The target is a copper-binding protein from Alcaligenaceae, or possibly one domain of it: MKHSGVKKWAARGAALILATAAAVAAAAPSKPVEGEVRRIDVAAGTITLKHGPIPELELPAITLVYQVRDAGLVADVKPGDKVRFSADRIDGQYTLISITR

The starting binder is a nanobody, numbered sequentially along its chain: QVQLQESGGGLVQPGGSLRLSCAASGRTISGLILSWFRQAPGKEREFVAVAESSDVDPFYADSVQGRFTVSRDDAKNTVYLQMNSLKPEDTAVYYCAIFDISSGGHLKDYWGQGTQVTVSS

Folding the sequences together gives this model.
């Protein structure tokens, strides 16, 4: 199929979004997931989170580095904290969207 | 180029067993995170199992815990999924996935084409 290069999981998300017709968007954060903060690197602008599977991102249970584009998000968290967070894949990078203790 | 090829799927009766294999080429699997996902008709692809490293026990989706076992044979560059006590709800295309956390912490993922498992009377 030449033009139907739309990825299947992207098509799944698109189908759900199309059903709502609202521009509530593919860019909306996924559902919050539980995780544990393993490391915060302020100079690199990253946070390392250990977490279970995240279906919306097709991620297994994994310890993964997330980009932090708003440093204020992580101002009150420390390694070892149990958190709830949401994330998205923005420009090919796994990116923290929200985080709370 | 990294390529993943799943095999071992087929038709099996409820309560039966199957063993899936995923052969990797173009890269060794040593040190990589190895996982199985599946996609049933009309559903989103879902996580099944992951083998992260020798220091971390494998992790399983609740729906398969106790029935499925993920394993790896780094010498054969192959990951396996032993599926026991199969149910009709396990009917899906099963995908092997490899996750590589490169320098700088970026994740690179590789996916196979999938193998069909059908559990039916």
């Amino acid at each position: 199929m030449k033009h139907s290069g739309v990825k299947k999981w992207a098509a799944r998300g698109a189908a759900l979004i199309l059903a709502t017709a609202a521009a509530v968007a593919a860019a909306a954060p996924s559902k919050p997931v539980e995780g544990e903060v393993r490391r915060i690197d302020v100079a690199a602008g990253t946070i390392t989170l250990k977490h279970g599977p995240i279906p919306e991102l097709e991620l297994p249970a994994i310890t993964l580095v997330y980009q932090v584009r708003d440093a204020g998000l992580v101002a009150d968290v420390k390694p070892g904290d149990k958190v709830r967070f949401s994330a998205d894949r923005i420009d090919g990078q796994y990116t923290l969207i929200s985080i709370t203790r | 180029q990294v390529q993943l090829q799943e095999s071992g799927g087929g038709l099996v009766q409820p309560g039966g067993s199957l063993r899936l294999s995923c052969a990797a080429s173009g890269r060794t699997i040593s040190g990589l995170i190895l996982s199985w996902f599946r996609q049933a008709p009309g559903k989103e692809r879902e996580f099944v199992a992951v083998a992260e490293s020798s220091d971390v026990d494998p992790f399983y989706a609740d729906s398969v815990q106790g029935r499925f076992t993920v394993s790896r044979d780094d010498a054969k560059n192959t990951v396996y999924l032993q599926m026991n006590s199969l149910k009709p709800e396990d009917t899906a295309v099963y995908y092997c996935a490899i996750f590589d956390i490169s320098s700088g912490g970026h994740l690179k993922d590789y996916w196979g084409q999938g193998t069909q498992v059908t559990v039916s009377s």

Every structure here is computed, and every verdict on binding comes from a prediction about the interface, with nothing measured.

How does F59Y+G104S change the starting binder's affinity for the target?

It probably raises it. In the binder's CDR2, Y59 rests against target P53 and A61 just as the phenylalanine did, while position 104 in CDR3 has no steady contact before or after. These contacts do not explain the gain. The variant becomes the working design, on which the next step builds.

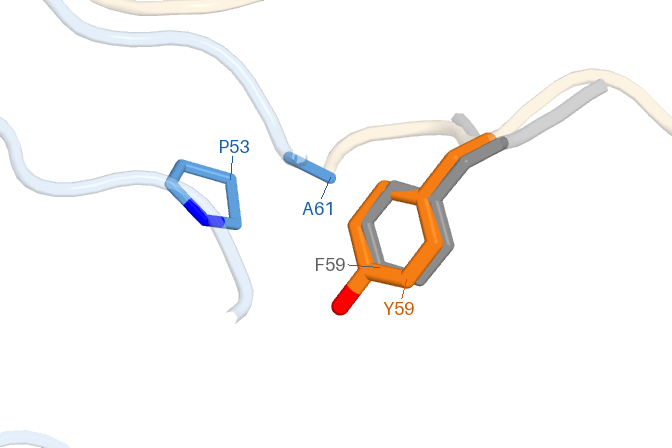
F59Y beside target P53 and A61, with the old side chain gray, the new one orange and the target's residues blue. These views use one predicted model apiece and draw its polar contacts as dashes; the text counts only contacts that most of the models share.

Compared with the working design, does S35D+H106F+L107F improve binding?

No, predicted binding declines sharply, and the variant cannot be placed on the target with confidence. In the working design, binder S35 in CDR1 grazes target P60, and in CDR3, H106 lies against target Q93 and L107 against L64 and Y94. A charge beside the nonpolar P60 may be costly, or the new rings may crowd CDR3. The substitutions are dropped.

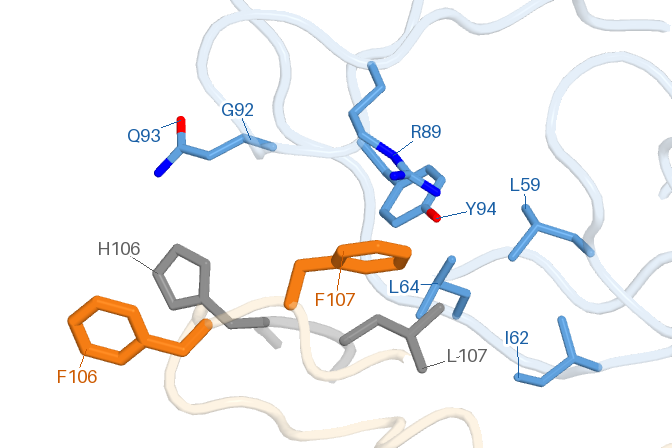
H106F and L107F near target L64, Q93 and Y94.

Would S35E+V50P+L107D make a stronger or a weaker candidate?

Much weaker, the prediction suggests, with no reliable bound structure. Binder S35 and V50 sit by target P60, and L107 by target L64 and Y94. This step brings acids to a largely nonpolar surface and puts proline in a binder strand, any of which could do harm.

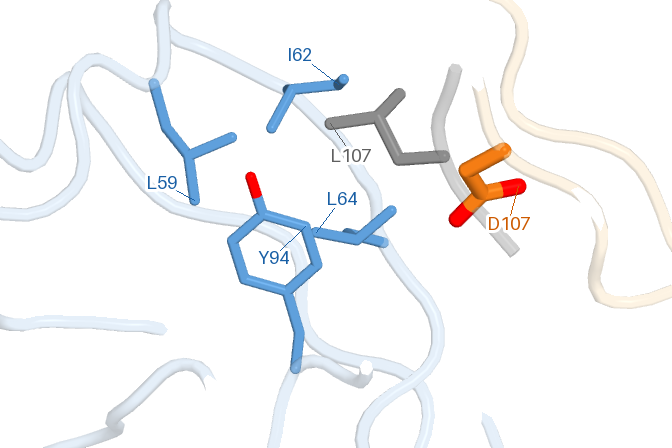
L107D among target L59, I62, L64 and Y94.

Does L107G leave the binder binding better or worse than the working design?

Far worse, by prediction, and the binding mode becomes uncertain. Glycine removes the side chain that lay against target L64 and Y94, so the present arrangement appears to depend on that hydrophobic contact. The working design keeps its leucine.

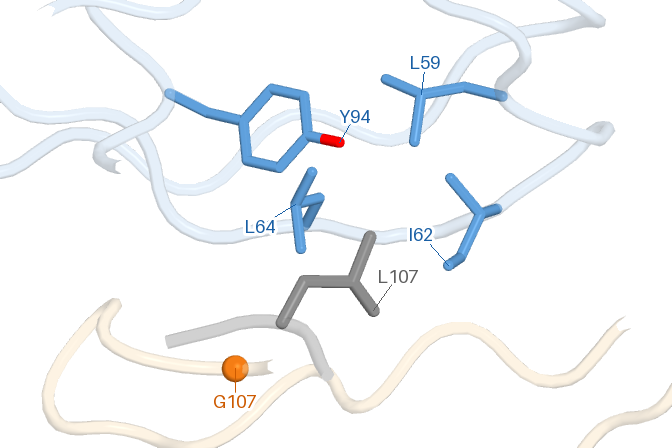
L107G with target L59, I62, L64 and Y94.

What does V56N+I101P+L107G do to affinity?

It probably raises it, and the binder shifts on the target. Binder I101 lay against target I62 and L64, whereas P101 only brushes the strand from I62 to V65. G107 gives up the leucine's contacts but hydrogen-bonds through its backbone to target R89. In CDR2, N56 lightly touches target K50 and T63, where valine had no steady partner. Binder S35 also settles onto target P60, and F99 onto L59.

The glycine that is so costly alone thus works in company, perhaps because proline reshapes CDR3, though N56 may contribute too. All three substitutions carry forward.

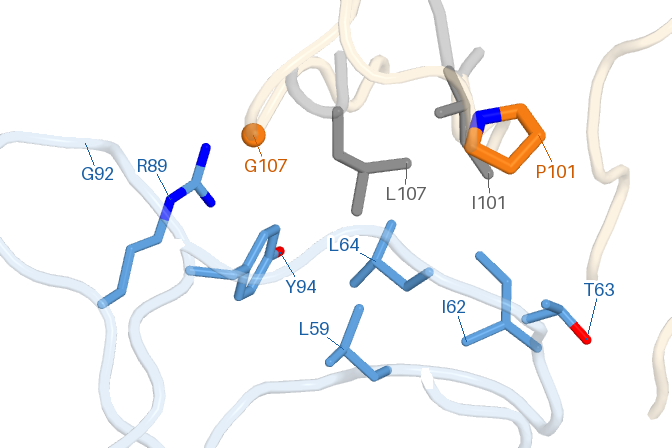
I101P and L107G near target I62, L64, R89 and Y94.

Is binding improved over the working design with S103D+D109E?

No, it is predicted to fall steeply, leaving no trustworthy pose. In CDR3, binder S103 lies against target V65, and D109 forms a salt bridge with target R89. Glutamate keeps the charge but may be too long for that pairing, while aspartate is a poor neighbor for valine. Either could be responsible.

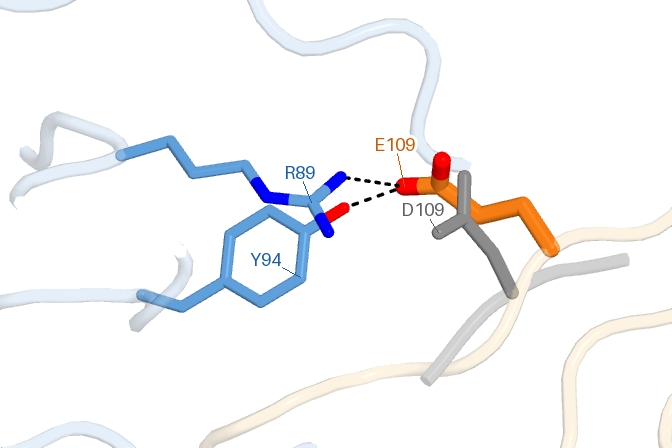
D109E beside target R89 and Y94.

Is Y59V+D109E a stronger or a weaker candidate?

Much weaker, it seems, as the prediction finds no convincing complex. Valine removes the binder's ring from target P53 and A61, and glutamate again lengthens the partner of target R89. Suspicion of D109E grows, but it is never tried alone.

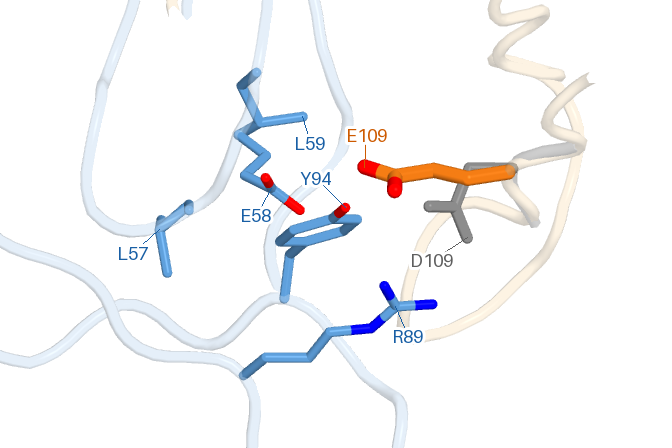
D109E near target E58, L59, R89 and Y94.

Does P101Y+G107F bind better or worse than the working design?

Worse, according to the prediction. Binder Y101 packs against target L64 and V65, and F107 against L59, I62, L64 and Y94. However, the backbone hydrogen bond to target R89 disappears, as do the contacts of binder S35 with target P60 and binder F99 with target L59. The rings seem to gain local packing at the expense of the wider fit, and neither is kept.

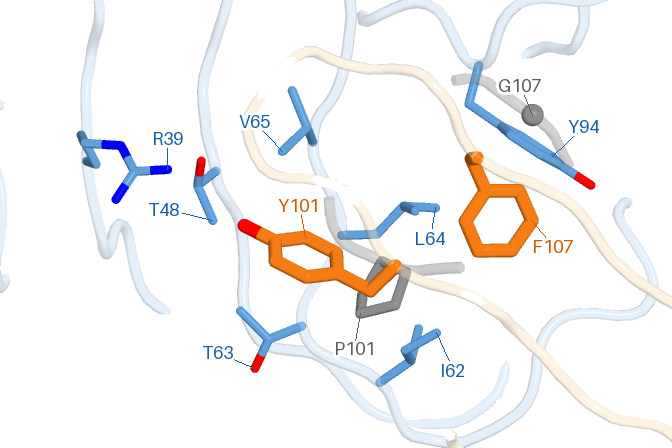
P101Y and G107F with target I62, L64, V65 and Y94.

How does V50I+N56H affect affinity?

It probably lowers it a great deal, and no dependable pose emerges. Binder V50 sits on target P60, and N56 just reaches target K50 and T63. Both CDR2 side chains grow, so crowding is a plausible cause, though their effects cannot be separated.

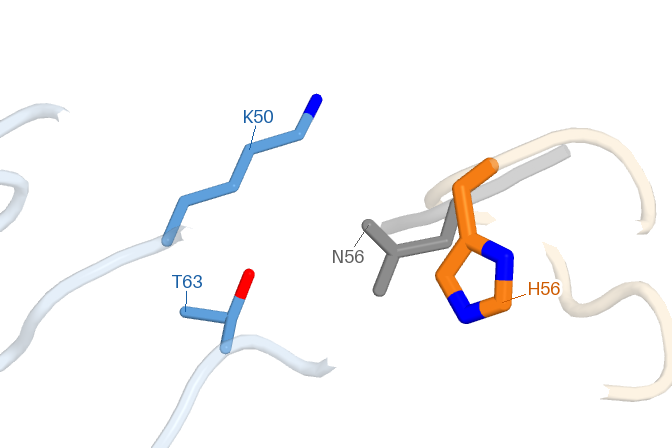
N56H beside target K50 and T63.

Does I33V improve binding over the working design?

Yes, predicted binding improves. This CDR1 position packs against target I62 before and after. Valine keeps the branched, hydrophobic character with one carbon fewer, which may let the surfaces fit more comfortably. It joins the working design.

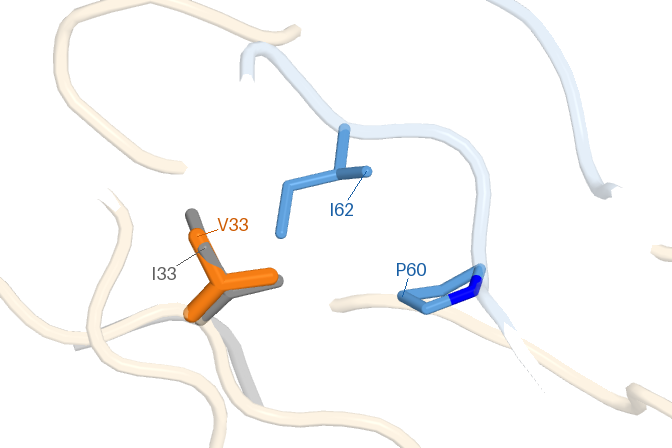
I33V beside target P60 and I62.

Would Y59F+P101E be a stronger or a weaker binder?

Far weaker, it appears, with the bound arrangement left in doubt. Phenylalanine at binder position 59 already sat against target P53 and A61 in the starting design, which makes P101E the likelier cause. It replaces a rigid residue skimming target T63, L64 and V65 with a flexible, charged one.

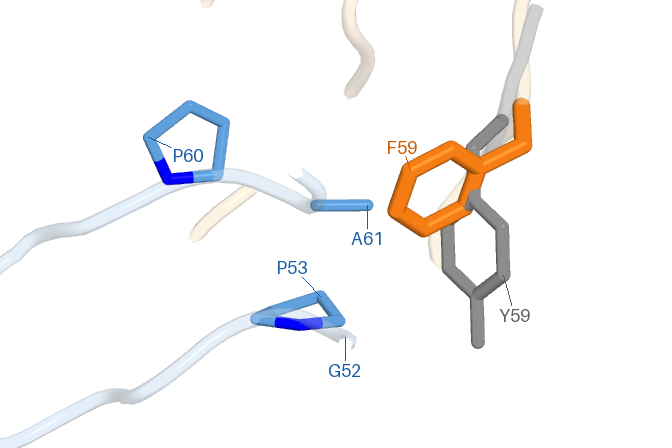
Y59F near target P53, P60 and A61.

Does S35D+G105P leave binding better or worse?

Much worse, as computed, and the binder finds no clear seat. Binder S35 now packs on target P60, an unpromising place for a charge. G105 in CDR3 passes lightly over target V65 to Q67, Q93 and Y94, and proline may forbid the backbone shape it needs there.

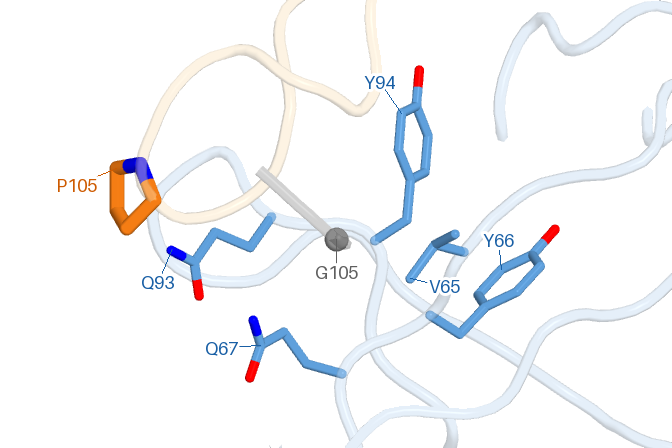
G105P near target V65, Y66, Q67, Q93 and Y94.

How does P101F change affinity?

It probably lowers it severely, with no credible pose remaining. Binder P101 only skims target T63, L64 and V65, so its value may lie in shaping the loop around G107. Bulk alone is an incomplete explanation, since tyrosine here retains a pose when paired with F107. Proline stays.

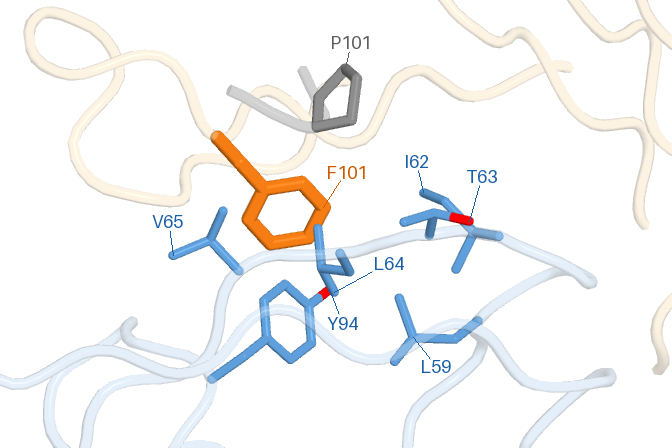
P101F near target I62, T63, L64 and V65.

Against the working design, does V33W+G107N bind better?

No, predicted binding drops heavily and the complex is poorly defined. Tryptophan is far larger than the binder valine that fits against target I62. Asparagine adds a side chain where binder G107 bonds through its backbone to target R89. Either may obstruct a close approach.

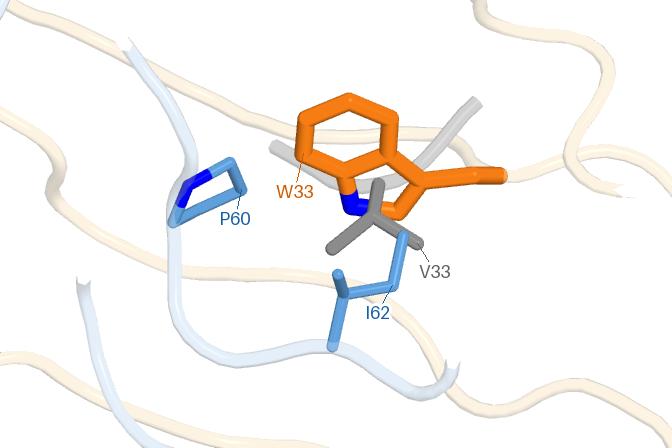
V33W beside target P60 and I62.

Would D55L+H106Y+D109Q make a stronger or a weaker candidate?

Weaker, it seems, despite several new contacts. In CDR2, binder D55 forms a salt bridge with target R38 and rests on T63, while L55 packs on target I62 and hydrogen-bonds to T63 through its backbone. Binder Y106 packs against target G92 and Q93 and hydrogen-bonds to Q93, where histidine only brushed them. Binder Q109 trades the salt bridge with target R89 for a hydrogen bond to the backbone of target E58.

Binder F99 gains target L64 and Y94, but binder S35 loses P60, and framework residue F37 loses L59 and P60. The lost charge pairs and loop packing plausibly outweigh the additions, and the working design stands.

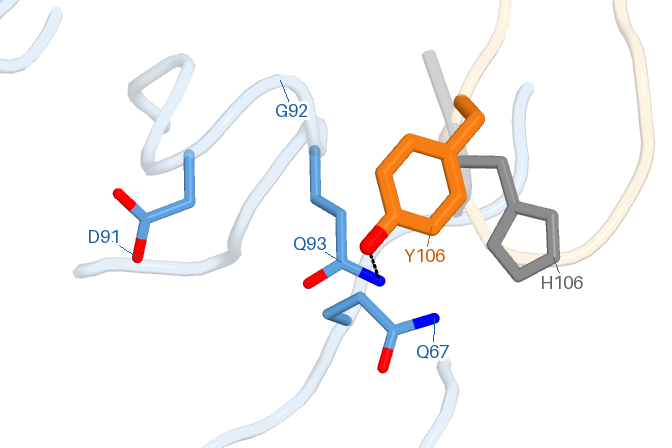
H106Y near target Q67, G92 and Q93.

Is binding better or worse with D55K+F99N?

Far worse, the prediction says, and it offers no firm pose. Lysine puts a positive charge where binder D55 paired with target R38. Asparagine removes the CDR3 ring that covers target L59, P60 and I62. Both look unfavorable, but their shares are unknown.

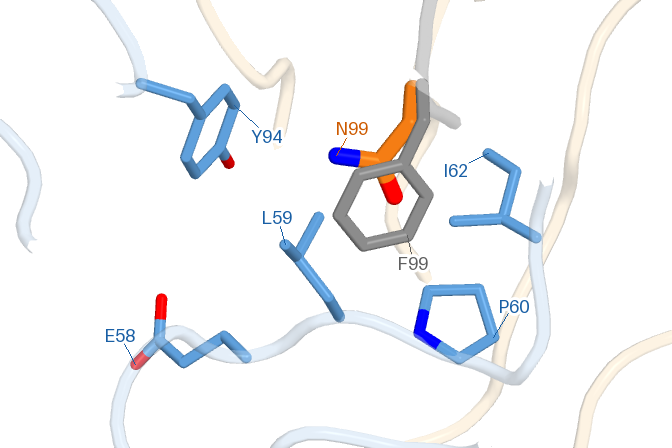
F99N with target L59, P60 and I62.

What happens to affinity with D55G+F99G+G105N?

It probably falls a long way, with no well-supported complex. The glycines strip away the binder's charge facing target R38 and its ring over L59, P60 and I62. Asparagine also adds bulk where binder G105 runs past target V65 and Y94. None is retained.

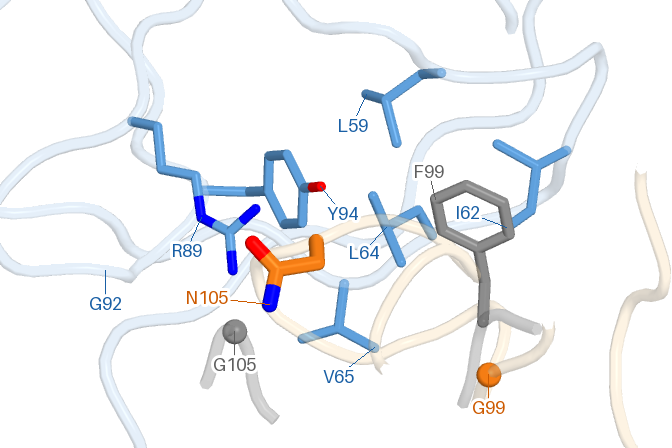
F99G and G105N near target L59, I62, V65 and Y94.

Does S103P+H106S improve on the working design's binding?

Yes, binding is predicted to improve. Binder S103 has no steady contact by this stage, whereas P103 packs against target V65. S106 exchanges histidine's glancing touch on target G92 and Q93 for packing on V65 and a hydrogen bond to its backbone. Binder D109 also gains packing and a hydrogen bond with target Y94. A stiffer loop and a smaller polar side chain may together seat CDR3 more closely, and both substitutions are kept.

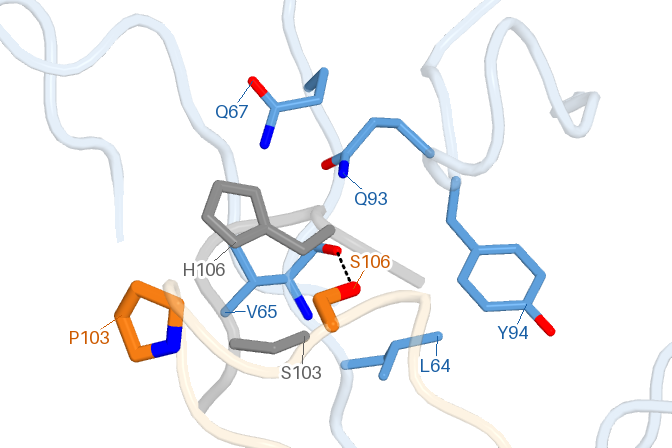
S103P and H106S near target V65, Q93 and Y94.

The best design overall carries I33V+V56N+F59Y+I101P+S103P+G104S+H106S+L107G. It has a confidently modelled interface and is predicted to bind far better than the starting nanobody: QVQLQESGGGLVQPGGSLRLSCAASGRTISGLVLSWFRQAPGKEREFVAVAESSDNDPYYADSVQGRFTVSRDDAKNTVYLQMNSLKPEDTAVYYCAIFDPSPSGSGKDYWGQGTQVTVSS

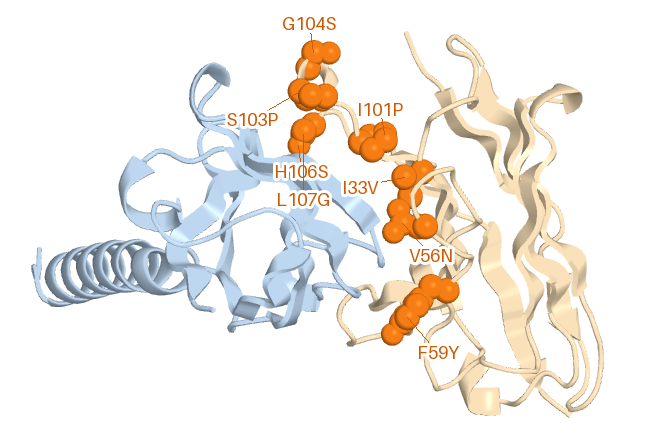
The whole final complex, with the target pale blue, the binder pale orange and the side chains that differ from the start as orange spheres.

What does this target want from a binder?

The predictions favor hydrophobic cover for target L59, P60 and I62, supplied by binder F37, F47, F99 and the compact V33 and V50, with a small, uncharged S35 alongside. An aromatic residue at binder position 59 suits target P53 and A61. Around this patch, binder R45 pairs with target E58 while W111 packs against it, N56 hydrogen-bonds to target T63, and the short acid D109 engages target R89 and Y94.

In CDR3, the predictions favor prolines at 101 and 103 and small residues at 106 and 107, with P103 and S106 meeting target V65 and the backbone of G107 reaching target R89. That glycine is favored only in combination, here with P101 and N56. They disfavor acids beside the hydrophobic patch, bulky residues at binder positions 33 and 101, and the loss of F99, D55 or D109, although most of that evidence comes from substitutions made together.